Antibody variants against 6-carboxy-5,6,7,8-tetrahydropterin synthase

The target is bacterial 6-carboxy-5,6,7,8-tetrahydropterin synthase: MIQVTKRVEFCAAHRYANPRWSEEENRRVFGKCGNVHGHNYILEVTVEGEPSPDTGMVMDLKALKDLIIEAVVDRFDHKDLNQDVPYFKEKNPTPENLAVVIWELLEARLEGRQGHRLHRIRLHENGSFFVDYYGEHAGHAERI

The starting antibody Fv, with its heavy (HC) and light (LC) chains each numbered sequentially: VH: QITLKESGPTLVKPTQTLTLTCTFSGFSGSRPVRRVSWIRQPPGKALEWLASIIVINIKGYNPSLKSRLTVTKDTSKNQVVLTMTNMDPVDTATYYCARREVVSKDYWGQGTLVTVSS VL: DIQMTQSPSSLSTSVGDRVTITCRASQDIYTILAWYQQKPGKAPKLLIYDADRLKSGVASRFSGSGSGTDFTFTISSLQPEDVATYFCQQNDLLTSTFGQGTKLEIK

Folding the sequences together gives this model.
Amino acid sequence: MIQVTKRVEFCAAHRYANPRWSEEENRRVFGKCGNVHGHNYILEVTVEGEPSPDTGMVMDLKALKDLIIEAVVDRFDHKDLNQDVPYFKEKNPTPENLAVVIWELLEARLEGRQGHRLHRIRLHENGSFFVDYYGEHAGHAERI
Amino acid sequence: QITLKESGPTLVKPTQTLTLTCTFSGFSGSRPVRRVSWIRQPPGKALEWLASIIVINIKGYNPSLKSRLTVTKDTSKNQVVLTMTNMDPVDTATYYCARREVVSKDYWGQGTLVTVSS
Amino acid sequence: DIQMTQSPSSLSTSVGDRVTITCRASQDIYTILAWYQQKPGKAPKLLIYDADRLKSGVASRFSGSGSGTDFTFTISSLQPEDVATYFCQQNDLLTSTFGQGTKLEIK
Repeated sequence: MIQVTKRVEFCAAHRYANPRWSEEENRRVFGKCGNVHGHNYILEVTVEGEPSPDTGMVMDLKALKDLIIEAVVDRFDHKDLNQDVPYFKEKNPTPENLAVVIWELLEARLEGRQGHRLHRIRLHENGSFFVDYYGEHAGHAERI
Repeated sequence: QITLKESGPTLVKPTQTLTLTCTFSGFSGSRPVRRVSWIRQPPGKALEWLASIIVINIKGYNPSLKSRLTVTKDTSKNQVVLTMTNMDPVDTATYYCARREVVSKDYWGQGTLVTVSS
Repeated sequence: DIQMTQSPSSLSTSVGDRVTITCRASQDIYTILAWYQQKPGKAPKLLIYDADRLKSGVASRFSGSGSGTDFTFTISSLQPEDVATYFCQQNDLLTSTFGQGTKLEIK
């Protein structure tokens, strides 16, 4: 099995709040993240599979890029994640929650194609911080 | 082999609240449940999507019915529950639950006919 | 909200004929479109996913094409067992819309 990774960028704005908390409690916990702010996200999508005997590729990287743009980037890029993206209407658009949603958007488009499968989502919120998601989540407790 | 079963009342009076339960069995241990949807079909009419619940309890509702719908998940019982308030005779339909593991694999329950009449 | 306009609403034709059904989306849905077959008293059955991908075990006479807003479902040579109602569905992660259906009958 060979893993291939495609890296793309998008920018988006967000803020965090817990509607069950007081304004003071929200300010204490979220601090500056309670104000609308933005990031230049870097998204890495890793696909795993066997290279085709006819091409030597696990997946055509241009086709993977086009799929990522169509399924993910076009939905999030230059958007206010809280206001313009319906997945985050009642969920904080944290990199953890973004990674889970991104996985679901991509897996639906990748499964059933020529034996390759989605392996990992890595989402960088800035140059120093990222989240890895491998698609495994045992029973979710409800969370913001 | 994953199977789905809808359960709940088959006759409801106008203005009452309908509660339907979708129970899952035959889980694969390698993939978690991704998406469960409720769809209805009035006799002889088109399919109408009602609600979905997906990973991390993100929920979607048909905008024309949103004020009447609630979908919840009980993972301890392998169930998804739909509640629809203020039932009316026009809501008479077969109600399906459907579960999508991946885009190429979805599973539908057999459906349950709910009749709304006095 | 995304509207799906499916045509024709009904179709009657002969065994062996080519059948064409269309769906138009009110906005760009890329290739996120499925085609379902439904026989009376049964739950819908998925035939085509991602606009043009045939589900495993589905007969090769069924096909789909299109992207963006205009989509086509084709039966290359109609068989008696293909009498059913056919639905297109756009199915975003969170929301879904069905076409109004096409009832297919044999003359």

All structures and changes in binding described here are computed predictions, not measurements.

Trial 1 combines HC p.Arg34Asp, HC p.Val55Ile and LC p.Ile32Lys. HC Arg34 forms salt bridges with target Glu104 and Glu107, HC Val55 rests against target Val100 and Glu104, and LC Ile32 touches target Arg109. The variant ranks far lower than the start and cannot be placed reliably. Repulsion is a plausible cause, since an acid arrives beside glutamates and a lysine beside an arginine.

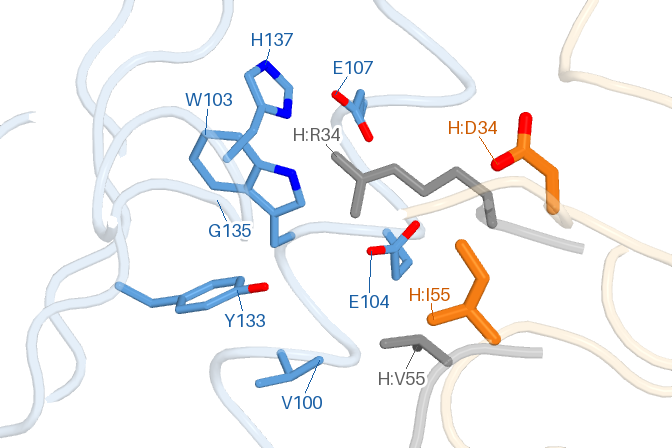
HC p.Arg34Asp and HC p.Val55Ile near target Val100, Glu104 and Glu107, with old side chains gray, new ones orange and target residues blue. Here and below, any dashes link polar atoms that lie close in one sampled model; the text goes by what most predictions agree on, which may be fewer bonds.

Trial 2 tries HC p.Ile58Leu and LC p.Leu93Phe. HC Ile58 contacts target Tyr87 and Lys91, while LC Leu93 sits among target Tyr87, Glu104 and Leu105. This pair ranks far lower than the start. No dependable pose emerges, perhaps because the packing around target Tyr87 is sensitive to side-chain shape.

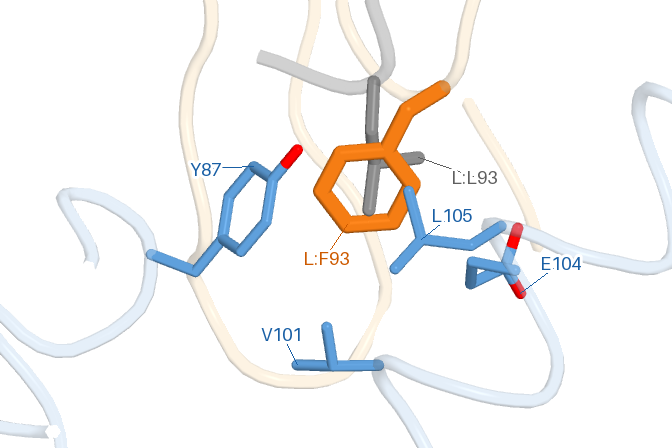
LC p.Leu93Phe beside target Tyr87, Glu104 and Leu105.

Trial 3 makes one replacement, LC p.Ile32Met, where the isoleucine leans on target Arg109. It ranks far higher and becomes the running best. The methionine meets target Arg75. Elsewhere, HC Asn57 reaches target Glu142 and HC Val103 gains a backbone hydrogen bond with target Ala108, though HC Ile56 leaves target Val100. A flexible, unbranched side chain may let the whole interface settle better.

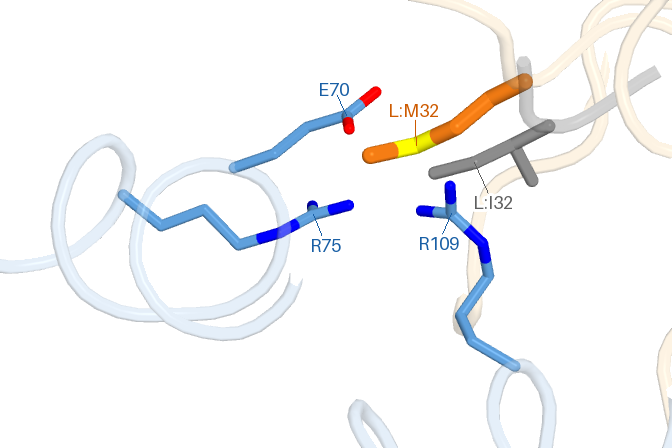
LC p.Ile32Met among target Glu70, Arg75 and Arg109.

Trial 4 pairs HC p.Ser104Asn with LC p.Asp92Leu. The serine grazes target Gly112, and the aspartate forms a salt bridge with target Arg75. The result ranks far lower than the running best, and its placement is uncertain. Losing the charge pair is a likely cost, although neither replacement is tested alone.

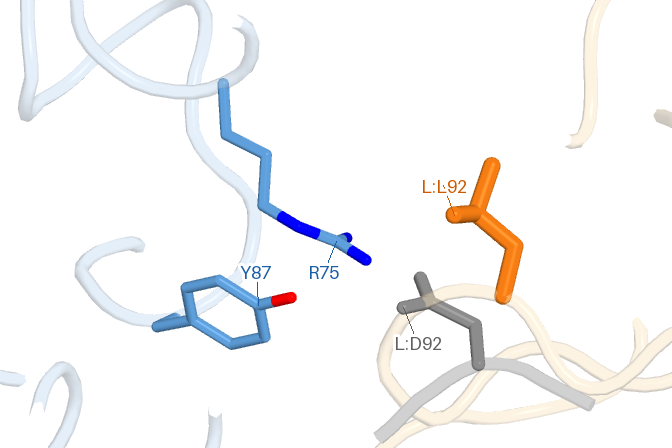
LC p.Asp92Leu, laid onto the earlier design's pose, near target Arg75 and Tyr87.

Trial 5 brings HC p.Asn57Asp, HC p.Val103Pro and LC p.Met32Ile. The asparagine hydrogen-bonds to target Glu142, the valine's backbone bonds to that of target Ala108, and the methionine touches target Arg75. Together they rank far lower. The pose shifts, both hydrogen bonds disappear, and LC Ile32 returns to target Arg109. Each change could contribute: aspartate may repel the glutamate, proline has no backbone NH to donate, and isoleucine undoes trial 3.

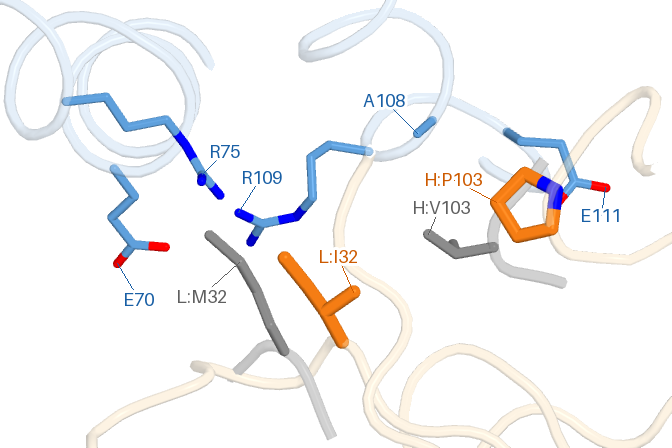
HC p.Val103Pro and LC p.Met32Ile with target Arg75, Ala108, Arg109 and Glu111.

Trial 6 introduces HC p.Ile56Leu and LC p.Asn91Gln. HC Ile56 makes a backbone hydrogen bond to target Lys91 and touches target Asn97 and His140; LC Asn91 has no lasting target contact. The variant ranks higher, and both replacements carry forward. Leucine keeps those contacts and adds target Val100, while LC Met32 picks up target Arg109. Leucine's branching may fit better, but the glutamine, still without a steady partner, could help indirectly.

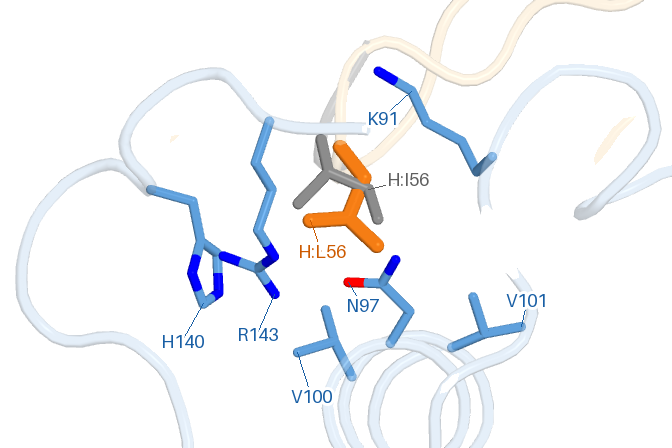
HC p.Ile56Leu among target Lys91, Asn97, Val100 and His140.

Trial 7 tests HC p.Arg34Ser, at an arginine now paired with target Glu107. It ranks about level with the running best and is not kept. Serine makes no steady contact, but neighboring HC Arg35 forms salt bridges with target Glu104 and Glu107, which probably compensates. LC Tyr49 also reaches target Glu111, while LC Asp50 loses its bridge to target Arg113.

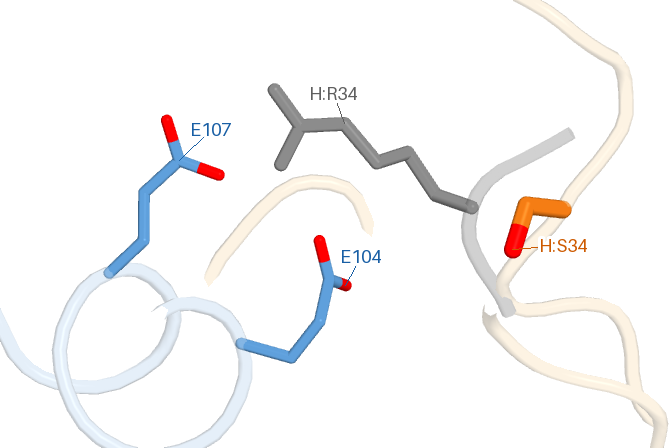
HC p.Arg34Ser near target Glu104 and Glu107.

Trial 8 joins LC p.Arg53Glu to LC p.Leu93Phe. The arginine lies against the similarly charged target Arg113, and the leucine contacts target Tyr87, Glu104 and Leu105. This variant ranks far lower. Glutamate only brushes target Arg113, and phenylalanine keeps leucine's partners, so the contacts do not explain the drop. The phenylalanine, shared with trial 2, is a suspect but is never isolated.

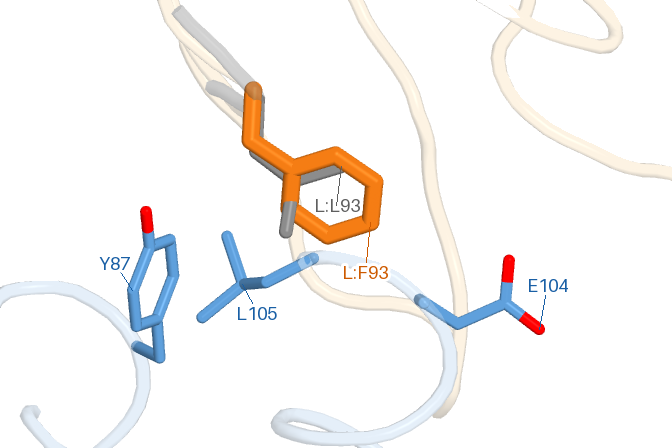
LC p.Leu93Phe with target Tyr87, Glu104 and Leu105.

Trial 9 makes HC p.Pro32His and LC p.Asp50Trp. The proline touches target Glu136 and Gly139, and the aspartate bridges to target Arg109 and Arg113. The design ranks lower. Histidine retains only target Glu136, tryptophan lies against target Arg109, and HC Val103 loses its backbone hydrogen bond. Aromatic packing may be a poor substitute for a negative charge beside these arginines.

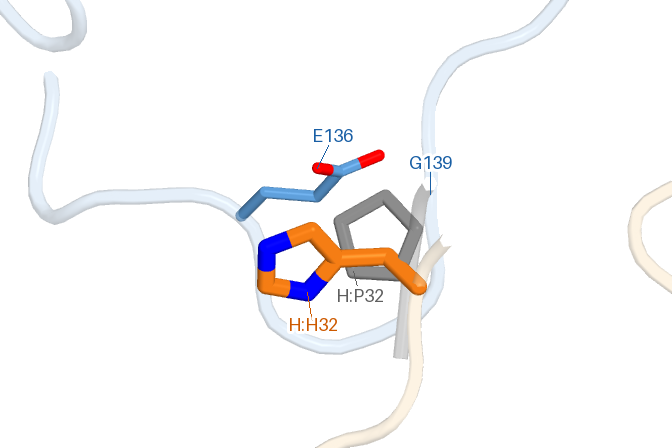
HC p.Pro32His beside target Glu136 and Gly139.

Trial 10 combines HC p.Pro32Val, HC p.Leu56Glu and HC p.Asn57Thr. On the target, the proline meets Glu136 and Gly139, the leucine meets Lys91, Asn97, Val100 and His140, and the asparagine bonds to Glu142. The combination ranks far lower, with no trustworthy pose. Placing a charge against target Val100 may be costly, and threonine may not preserve the hydrogen bond.

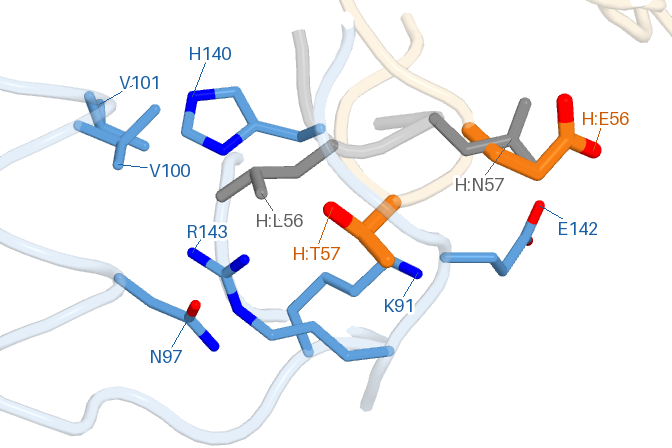
HC p.Leu56Glu and HC p.Asn57Thr, laid onto the earlier design's pose, near target Val100, His140 and Glu142.

Trial 11 tries HC p.Asn57Arg and HC p.Val103Tyr. The asparagine bonds to target Glu142, while the valine nestles against target Ala108 and Arg109. The variant ranks far lower, and its position on the target is unresolved. Although arginine could complement the glutamate, both new side chains may be too large for these sites.

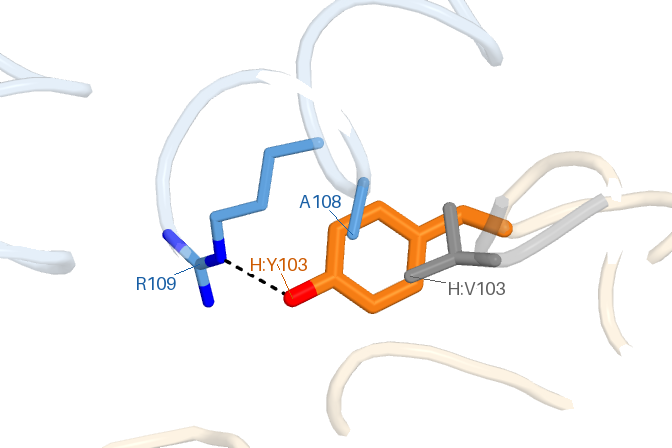
HC p.Val103Tyr beside target Ala108 and Arg109.

Trial 12 applies HC p.Leu56Ile, HC p.Val103Leu and HC p.Ser104Asn. The leucine occupies the patch around target Val100, the valine bonds to target Ala108, and the serine skims target Gly112. This set ranks lower. HC Ile56 keeps the existing partners and adds target Arg143, HC Leu103 still packs but lacks the backbone bond, and HC Asn104 finds no steady partner. The missing bond may matter, as may partly reversing trial 6.

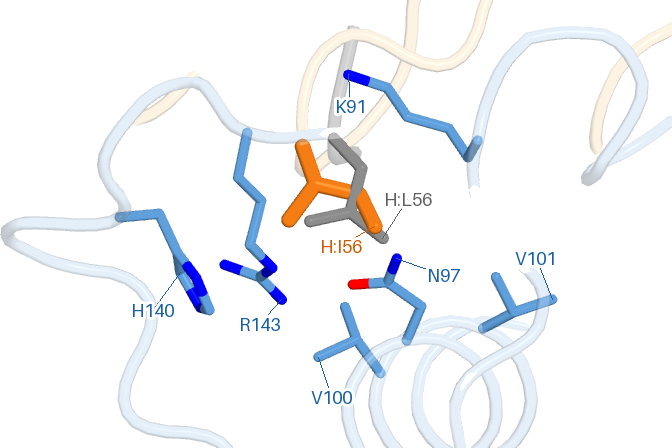
HC p.Leu56Ile among target Asn97, Val100, His140 and Arg143.

Trial 13 tests LC p.Tyr30Ile alone. The tyrosine lies along target Glu70 and Asp74 and hydrogen-bonds to the latter. The replacement ranks lower. Isoleucine keeps only target Glu70, and HC Leu56 loses target His140. This acidic patch appears to favor tyrosine's reach and hydroxyl over a purely hydrophobic group.

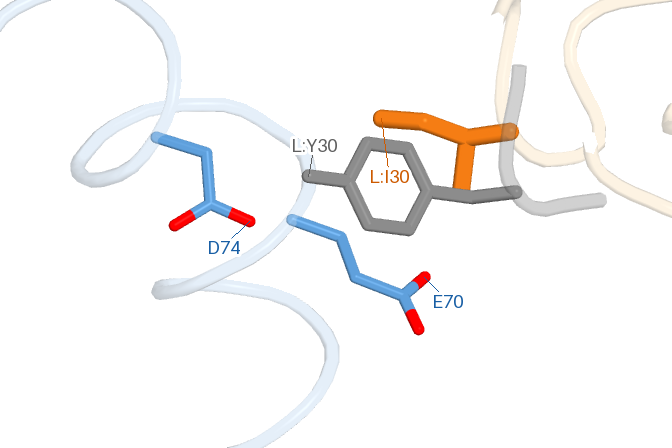
LC p.Tyr30Ile near target Glu70 and Asp74.

Trial 14 pairs HC p.Leu56Gln with HC p.Val103Trp. The leucine's side chain touches target Asn97, Val100 and His140, and the valine touches target Ala108 and Arg109. The pair ranks far lower. In a shifted pose, glutamine keeps the backbone bond to target Lys91 but packs only with target Val100, and tryptophan loses the backbone bond to target Ala108. Its bulk may displace the loop, and new salt bridges from HC Arg35 evidently do not compensate.

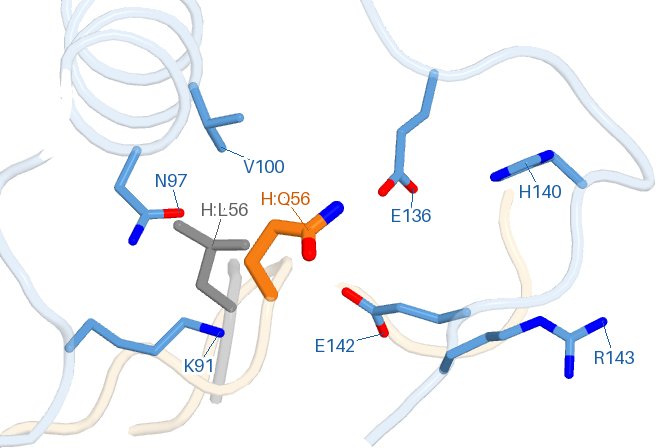
HC p.Leu56Gln with target Lys91, Asn97, Val100 and His140.

Trial 15 makes HC p.Val33Phe, HC p.Arg35Ala and HC p.Arg100Leu, all at positions without steady target contacts. It ranks higher and becomes the running best. The new residues make no lasting contact either. HC Arg34 loses its bridge to target Glu107, HC Val102 leaves target Ala108, and HC Glu101 approaches the like-charged target Glu104. These contacts do not explain the gain; an effect on loop shape is possible.

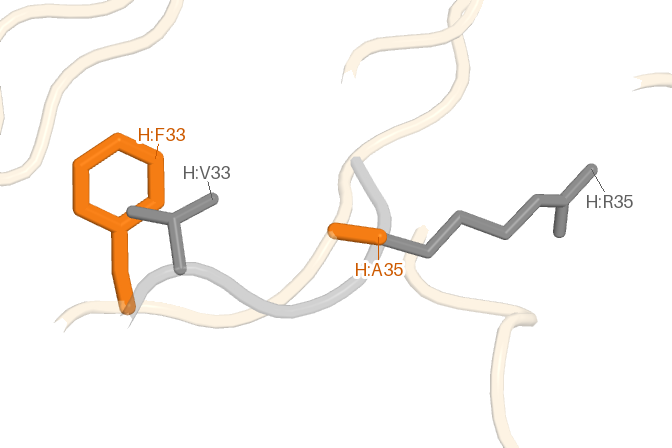
HC p.Val33Phe and HC p.Arg35Ala, with no target residue near enough to draw.

The overall best comes from trial 15 and ranks far higher than the start, with a confidently predicted interface. It carries HC p.Val33Phe, HC p.Arg35Ala, HC p.Ile56Leu, HC p.Arg100Leu, LC p.Ile32Met and LC p.Asn91Gln: VH: QITLKESGPTLVKPTQTLTLTCTFSGFSGSRPFRAVSWIRQPPGKALEWLASIIVLNIKGYNPSLKSRLTVTKDTSKNQVVLTMTNMDPVDTATYYCARLEVVSKDYWGQGTLVTVSS VL: DIQMTQSPSSLSTSVGDRVTITCRASQDIYTMLAWYQQKPGKAPKLLIYDADRLKSGVASRFSGSGSGTDFTFTISSLQPEDVATYFCQQQDLLTSTFGQGTKLEIK

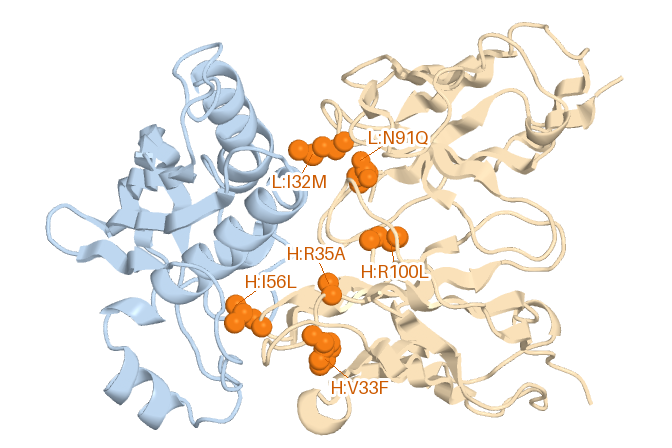
The final complex, with the target pale blue, the binder pale orange and side chains that differ from the start as orange spheres.

Against this target, the predictions most clearly favor flexible methionine over branched isoleucine at LC 32, which ends up beside target Glu70, Ala71 and Arg109. They also favor tyrosine at LC 30, bonding to target Asp74. Single replacements support both preferences.

The other preferences rest on combined replacements and are less certain. The predictions favor aspartates at LC 50 and LC 92, facing target Arg109 and Arg75, and moderately sized aliphatic side chains at HC Leu56, HC Ile58 and LC Leu93, around target Val100 and Tyr87. Compact HC Val103 suits backbone pairing with target Ala108, and neutral HC Asn57 suits target Glu142. HC Arg34 appears dispensable while HC Arg35 can stand in, but the final design lacks that backup.

The changes to avoid, as modelled, are proline or larger side chains at HC 103, polar or charged ones at HC 56, phenylalanine at LC 93, loss of those light-chain aspartates, and charges at HC 34 or LC 32 that match the neighboring target charge.